Biochemist: The target is GreA, a bacterial transcription elongation factor. Its site combines strands, loops and helices, with both hydrophobic and charged side chains.

The target sequence is: MSTDITWLTQEAYDRLEQELDERSGPRRSEITKRIEAAREEGDLKENGGYHAAKEEQGKNEARIRQLKQLLENSRVGAPEAEHDEVAPGKVVTVRFVDFGDEETFLLGSREEAAHASVEVYSPTSPLGQAVLGARIGDTVVYELANGKQVTVEIVAAQPYAG

The starting 88-residue minibinder is: QSVYELIRRIANNFPNSEVGERFLVHSTPVLIQEGEPLSRGQKERFRKKIRKIIKDYQDDDEADSEKAREDRRKVIELMRARLKELSQ

Folding the sequences together gives this model.
């Protein structure tokens, strides 16, 4: 599969862009200064500081690469799907048929889960896969970790405003 | 220690418990992030789910068998212990 487009809210996109700016600017510079200072000391007490700073550098650079790819392969807004169809970027309400309970969640990415004000379920989760493409009024089935099956009805599907 | 451990303990040790099943139904999406720590917001939302389930099931049901009542109490005890851990 070629690179998939990740749908993001404007708020999530702005947060990721702000993180990229911070990590590739001031944070990168601070880490580099610590590495240079540790290298110039030549003191055995500073060897641990040098290695910690190098590890932090590696993690920071990896996250920068990840952020760049994510932002380059993203679209801001909800995808155009039929208004009653479950799709990534929508807030979905399901009813658990056997219990009568309802659950409301954003069908979205892991990046959105870190900052969302609502529960976020992945389209690759058992529940997410089951509801993807379903329409309001449909019933779908998915499997719990213990193998038991759960039936849910789609009650609502609306674009996430952020 | 982790939410995933609680999910597995309930699934393995109390497969026929109604409160356990309700917990598994509302906890399944958490499994997709196994191996990564929950964010502060994820912890708070999960704590709210656990509290609601406990509140809904804490009273004995006259129709339940003695084993069902015992299992319910044990599952709730595990859930309450986990609430304390999640508040940290």
């Amino acid at each position: 599969m070629s690179t998939d487009i990740t749908w993001l809210t404007q708020e999530a996109y702005d947060r990721l862009e702000q993180e990229l700016d911070e990590r590739s600017g001031p944070r990168r510079s601070e880490i580099t200064k610590r590495i240079e200072a540790a290298r110039e000391e030549g003191d055995l007490k500073e060897n641990g500081g040098y290695h910690a700073a190098k590890e932090e550098q590696g993690k920071n650079e990896a996250r920068i690469r990840q952020l760049k790819q994510l932002l380059e392969n993203s679209r801001v807004g909800a995808p155009e799907a039929e208004h009653d169809e479950v799709a990534p970027g929508k807030v979905v309400t399901v009813r658990f048929v056997d219990f009568g309970d309802e659950e409301t969640f954003l069908l979205g990415s892991r990046e959105e889960a870190a900052h969302a004000s609502v529960e976020v379920y992945s389209p690759t989760s058992p529940l997410g896969q089951a509801v993807l493409g379903a329409r309001i009024g449909d019933t779908v089935v998915y499997e719990l970790a213990n193998g038991k099956q759960v039936t849910v009805e789609i009650v609502a599907a609306q674009p996430y405003a952020g | 220690q982790s939410v995933y451990e609680l999910i597995r303990r309930i699934a393995n040790n109390f497969p026929n418990s109604e409160v356990g099943e309700r917990f598994l139904v509302h906890s399944t999406p958490v499994l997709i992030q196994e191996g990564e720590p929950l964010s502060r917001g994820q912890k708070e939302r999960f704590r709210k789910k656990i509290r609601k389930i406990i509140k809904d099931y804490q009273d004995d049901d006259e129709a339940d068998s003695e084993k069902a009542r015992e299992d319910r109490r044990k599952v709730i005890e595990l859930m309450r212990a986990r609430l304390k851990e999640l508040s940290q």

Structural biologist: Every structure and binding outcome here is computed, and none is measured. The binder's second helix lies against the target's Phe96, Phe99, Tyr121 and Leu144, while its Arg22 and Lys49 pair with nearby target carboxylates.

Biochemist: Does mutating the binder's proline 29 to alanine improve binding?

Structural biologist: No, it is predicted to bind worse. Pro29, in the second helix, rests against the target's Tyr121, and with alanine no reliable binding pose emerges. The proline ring may provide a fit that a methyl group cannot.

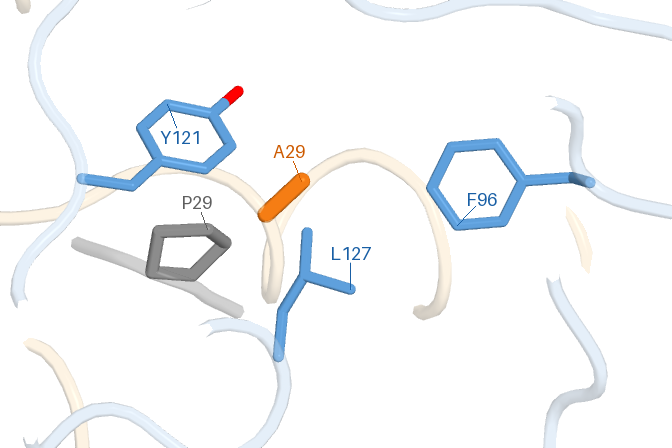
Proline 29 to alanine near Phe96, Tyr121 and Leu127, with the old side chain gray, the new one orange and target residues blue. Only one of the repeated predictions is pictured each time, with dashes for its possible hydrogen bonds; the description keeps to bonds found in a majority of the models.

Biochemist: What happens to binding in the lysine 49 to arginine variant?

Structural biologist: Predicted binding stays put, so lysine remains. From the third helix, it forms salt bridges with the target's Glu103 and Glu119 and a hydrogen bond with Tyr121. Arginine keeps only the Glu103 bridge, suggesting that positive charge matters more than the exact contacts.

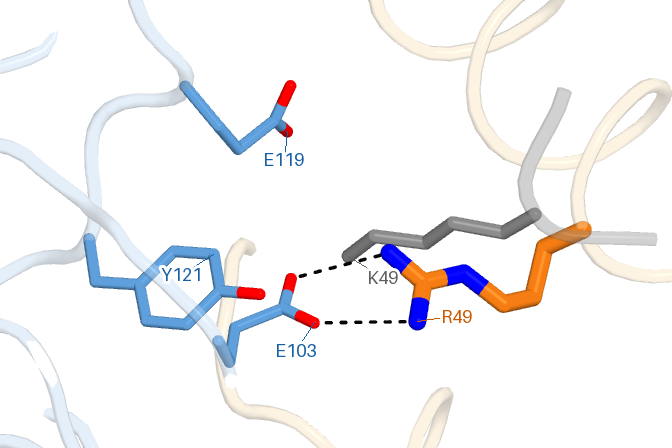
Lysine 49 to arginine, with target Glu103, Glu119 and Tyr121.

Biochemist: Is valine 25 to alanine with isoleucine 32 to glutamate an upgrade or a downgrade?

Structural biologist: A large predicted upgrade, making this the best design so far. Both lie in the second helix. Val25 touches the target's Phe96, Phe99, Leu144 and Val150; alanine touches only Phe96. Ile32 merely grazes a polar target loop, whereas glutamate hydrogen-bonds to Ser125 there and, through its own backbone, to Arg110. Neither mutation can take the credit alone.

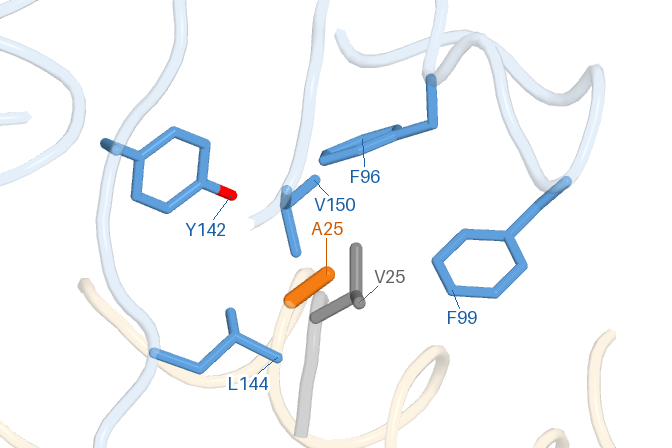
Valine 25 to alanine, with target Phe96, Phe99, Leu144 and Val150.

Biochemist: Building on that, does glutamate 32 to valine improve binding?

Structural biologist: No, modelled binding is worse. Valine still touches the target's Ser125, but the hydrogen bonds to Ser125 and Arg110 disappear, as does binder Arg45's salt bridge to target Glu119. This serine-rich loop seems to prefer a polar partner.

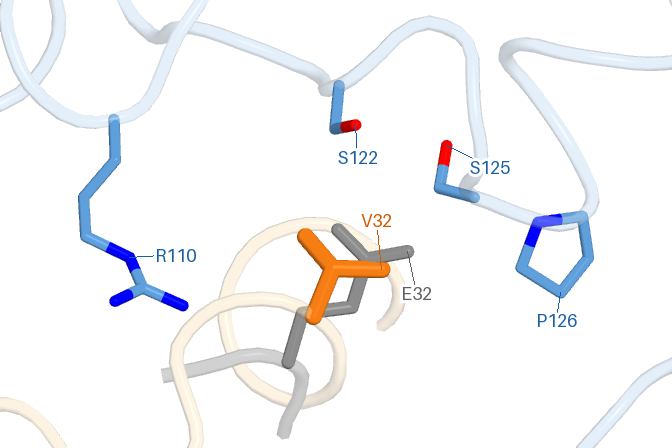
Glutamate 32 to valine, with target Arg110, Ser122 and Ser125.

Biochemist: What happens with tyrosine 57 to tryptophan?

Structural biologist: Binding is expected to fall sharply. Tyr57, in the third helix, only brushes the target's Phe99, and the larger tryptophan sits against it. That added contact doesn't explain the loss.

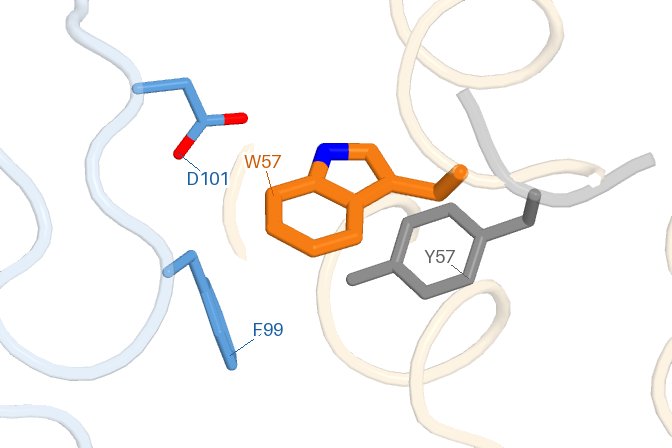
Tyrosine 57 to tryptophan, with target Phe99 and Asp101.

Biochemist: Is arginine 22 to leucine an upgrade or a downgrade?

Structural biologist: A large predicted downgrade. Leucine keeps this second-helix position against the target's Phe99 and Asp101 but cannot form the salt bridge. Asp101 also loses its hydrogen bond with binder His26 and ends up near the negatively charged binder Asp56. It probably needs a positive partner.

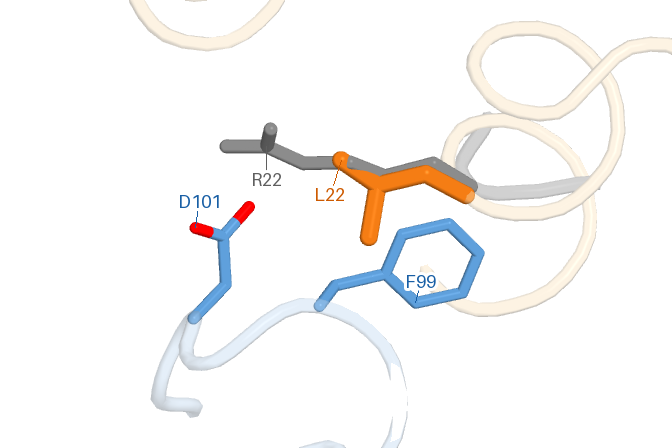
Arginine 22 to leucine, with target Phe99 and Asp101.

Biochemist: Does combining glutamate 32 to valine with lysine 49 to arginine improve binding?

Structural biologist: No, computed binding is worse. Valine again forfeits the hydrogen bonds to the target's Arg110 and Ser125. Arginine keeps the bridge to target Glu103 but trades Glu119 for the backbone of Glu102. The single variants point to valine as the likelier cause.

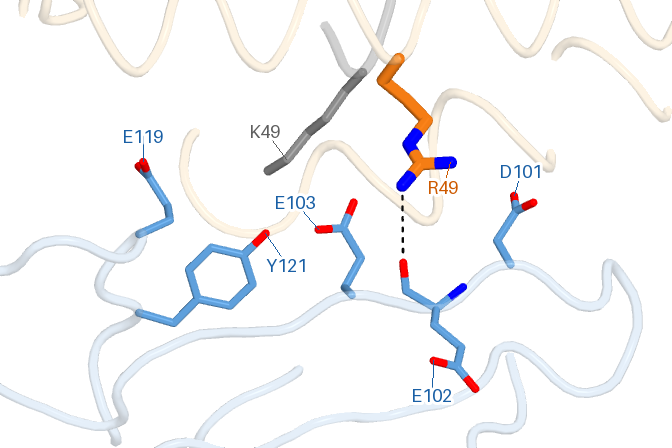
Lysine 49 to arginine, with target Glu102, Glu103 and Glu119.

Biochemist: What happens with proline 29 to tyrosine plus lysine 49 to aspartate?

Structural biologist: Predicted binding drops steeply, and the binder can't be placed with confidence. Tyrosine may crowd the target's Tyr121, where proline fits, and aspartate may repel Glu103 and Glu119, which lysine attracts. Either could be responsible.

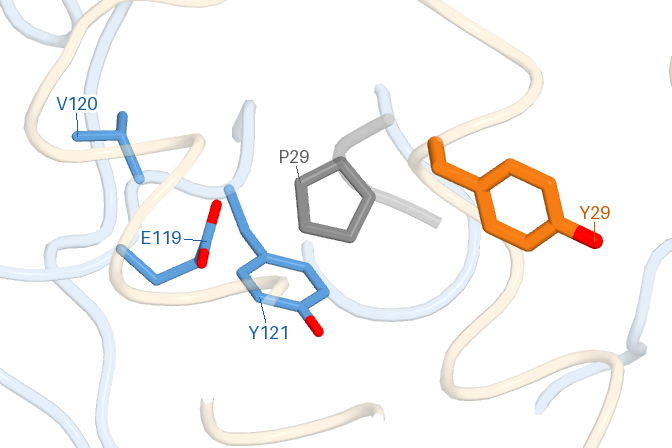
Proline 29 to tyrosine, laid onto the earlier design's pose, with target Glu119, Val120 and Tyr121.

Biochemist: Is arginine 45 to methionine with lysine 49 to threonine an upgrade or a downgrade?

Structural biologist: A large downgrade in the predictions, with no dependable pose. Both original third-helix residues form salt bridges with the target's Glu119, and Lys49 also reaches Glu103. Removing both charges plausibly releases this acidic patch, though their effects can't be separated.

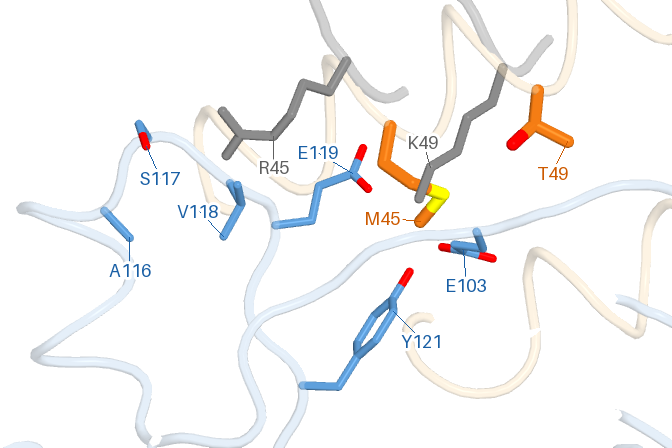
Arginine 45 to methionine and lysine 49 to threonine, with target Glu103, Val118 and Glu119.

Biochemist: Does glutamine 42 to tryptophan make it bind better?

Structural biologist: No, it is predicted to bind far worse. Gln42, in the third helix, skims the target's Ala113, while tryptophan finds no lasting contact. The binder shifts: its Thr28 reaches target Leu144 and Ala145, and its Lys49 swaps the Glu119 bridge for a hydrogen bond to Tyr121. Perhaps the original pose can't accommodate the bulky ring.

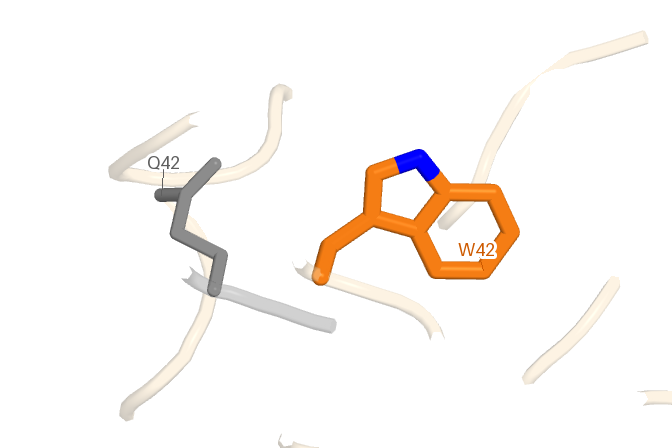
Glutamine 42 to tryptophan, with the old binder laid onto the new pose and no target residue close enough to draw.

Biochemist: What happens with arginine 22 to asparagine plus glutamate 32 to aspartate?

Structural biologist: Expected binding goes far down, and no convincing pose remains. Asparagine lacks the charge that pairs with the target's Asp101, and the shorter aspartate may miss Ser125. The earlier leucine variant makes position 22 a suspect, without settling it.

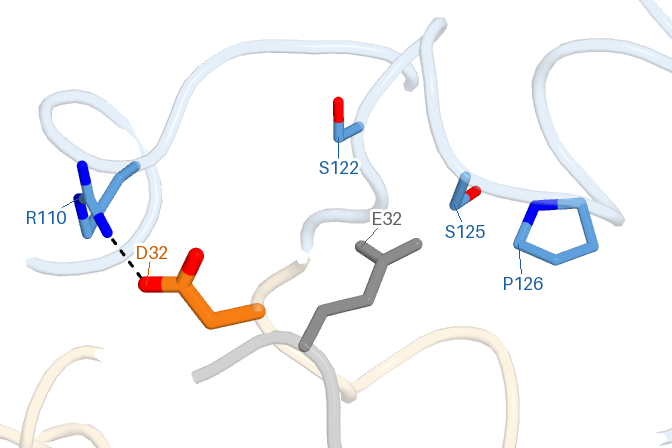
Glutamate 32 to aspartate, with target Arg110, Ser122 and Ser125.

Biochemist: Is glutamate 21 to isoleucine an upgrade or a downgrade?

Structural biologist: A predicted upgrade, and now the best design so far. This second-helix position gives up a salt bridge with the target's Lys148 and instead nestles against Phe99 and Lys148. Covering the aromatic ring and lysine's hydrocarbon stem appears to be worth more than the charge pair.

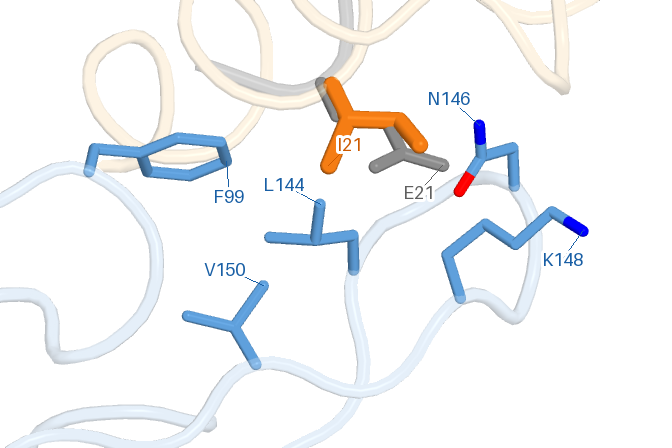
Glutamate 21 to isoleucine, with target Phe99, Leu144 and Lys148.

Biochemist: Does threonine 28 to glutamate improve binding further?

Structural biologist: Yes, modelled binding goes up, and the mutation is kept. Also in the second helix, glutamate retains threonine's contact with the target's Tyr121, adds Pro126 and hydrogen-bonds to the backbone of Leu127. Its longer reach probably brings the carboxylate to that amide. Meanwhile, binder Glu32 exchanges packing against target Ser125 for a hydrogen bond to Ser122.

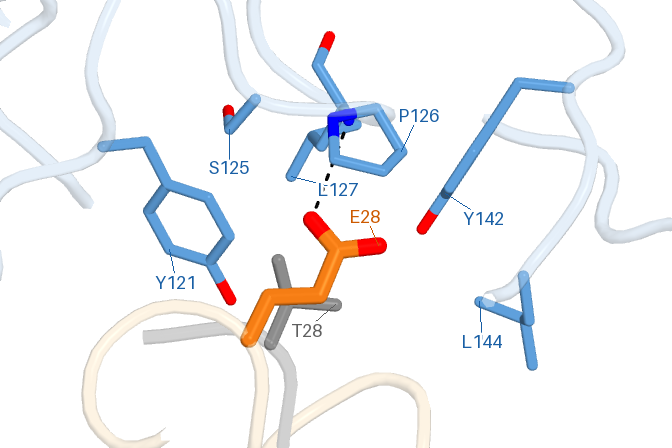
Threonine 28 to glutamate, with target Tyr121, Pro126 and Leu127.

Biochemist: What happens with glutamate 32 to leucine plus arginine 45 to glutamate?

Structural biologist: Binding is predicted to go down. Leucine touches the target's Ser125 but cannot hydrogen-bond to Ser122. Position 45 loses its hold on target Val118 and Glu119, possibly through charge repulsion, and binder Glu28 loses its bond to Leu127. Both mutations may contribute.

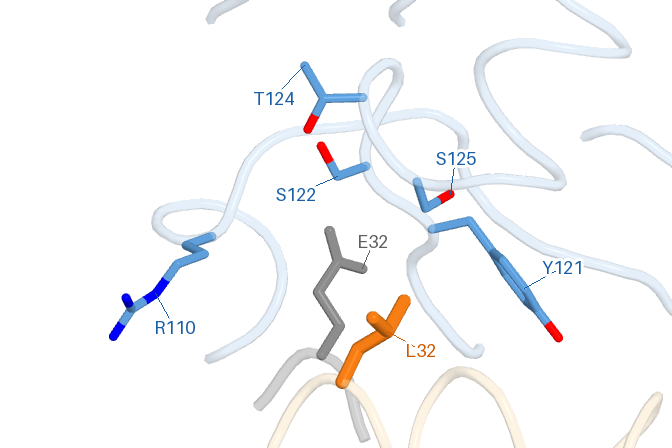
Glutamate 32 to leucine, with target Arg110, Ser122 and Ser125.

Biochemist: Is serine 39 to valine with glutamine 42 to tryptophan an upgrade or a downgrade?

Structural biologist: A computed downgrade. Ser39, in a binder loop, hardly reaches the target's Ala114. Valine gains contact with Ala113 as position 42 loses it, and binder contacts with target Leu144, Ser122 and Val118 also go. Tryptophan is the likelier culprit, given its effect alone.

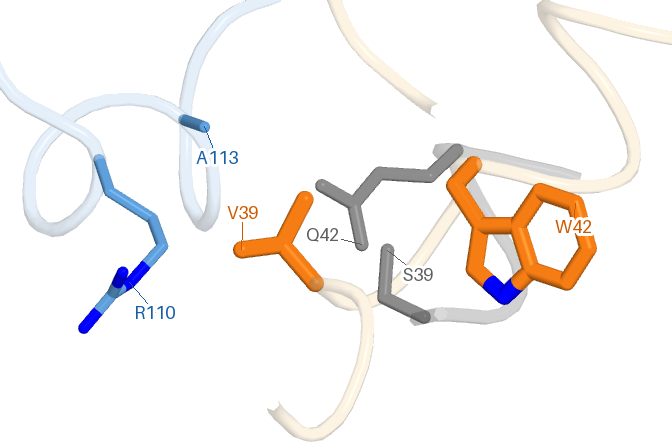
Serine 39 to valine and glutamine 42 to tryptophan, with the old binder laid onto the new pose near target Arg110 and Ala113.

Biochemist: Does isoleucine 21 to leucine with arginine 82 to isoleucine improve binding?

Structural biologist: Yes, predicted binding rises, making this the best design so far. Leucine keeps the contacts with the target's Phe99 and Lys148 and adds Leu144, which binder Ala25 lets go. Position 82, in the fourth helix, makes no consistent target contact before or after. Leucine's shape is the visible explanation, but its effect isn't isolated.

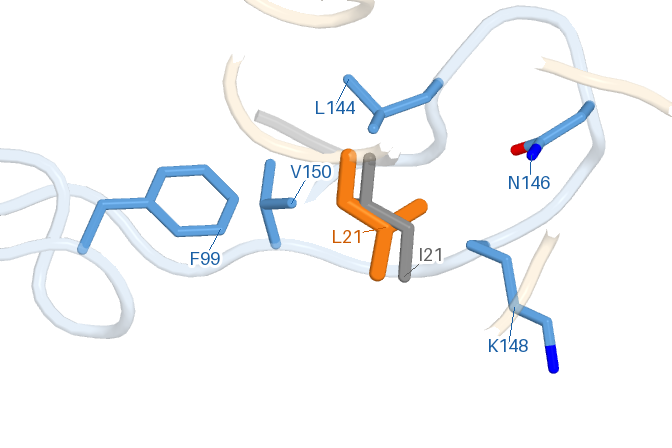
Isoleucine 21 to leucine, with target Phe99, Leu144 and Lys148.

Biochemist: What happens with histidine 26 to arginine plus glutamate 32 to aspartate?

Structural biologist: Binding is expected to stay about the same, so neither is kept. In the second helix, arginine stays against the target's Phe96 and replaces histidine's hydrogen bonds to Asp101 and Glu103 with salt bridges. Aspartate loses the bond to target Ser122, and binder Leu21 slips off Phe99 and Leu144. Gains and losses may cancel.

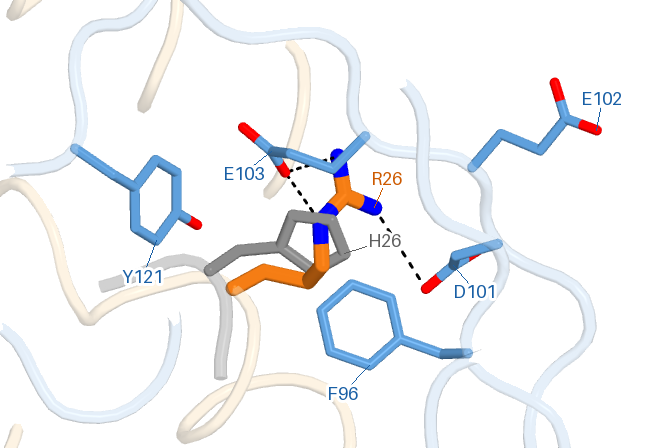
Histidine 26 to arginine, with target Phe96, Asp101 and Glu103.

Biochemist: Which design comes out best overall?

Structural biologist: The one carrying glutamate 21 to leucine, valine 25 to alanine, threonine 28 to glutamate, isoleucine 32 to glutamate and arginine 82 to isoleucine. It is predicted to bind far better than the start, with a confidently modelled interface.

Its sequence is: QSVYELIRRIANNFPNSEVGLRFLAHSEPVLEQEGEPLSRGQKERFRKKIRKIIKDYQDDDEADSEKAREDRRKVIELMRAILKELSQ

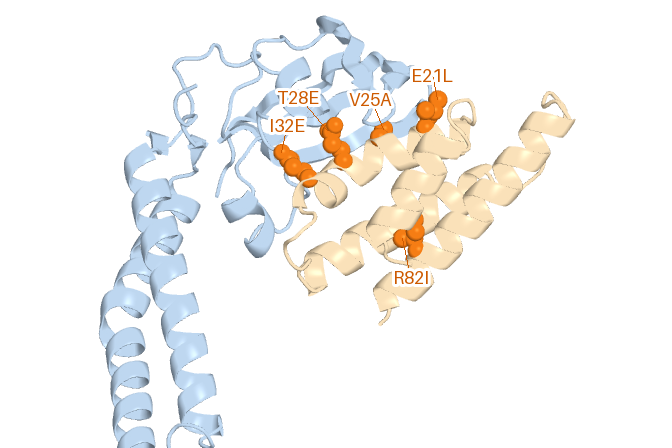
The final complex, with the target pale blue, the binder pale orange and side chains that differ from the start as orange spheres.

Biochemist: So what does this target want from a binder?

Structural biologist: The predictions favor an interface carried by the second and third helices. They prefer a hydrophobic side chain at binder position 21 against the target's Phe99 and Lys148, and proline at 29 against Tyr121. Alanine fits at 25, though its own contribution is unknown. Glutamates at 28 and 32 supply hydrogen bonds to the target's Leu127 backbone and serine-rich loop. The target's acidic Asp101, Glu103 and Glu119 are best met by positive side chains at 22, 45 and 49, with a hydrogen-bond donor at 26.

The predictions argue against removing those positive charges, replacing Pro29, making position 32 hydrophobic, or putting tryptophan at 42 or 57 on the edge of the interface.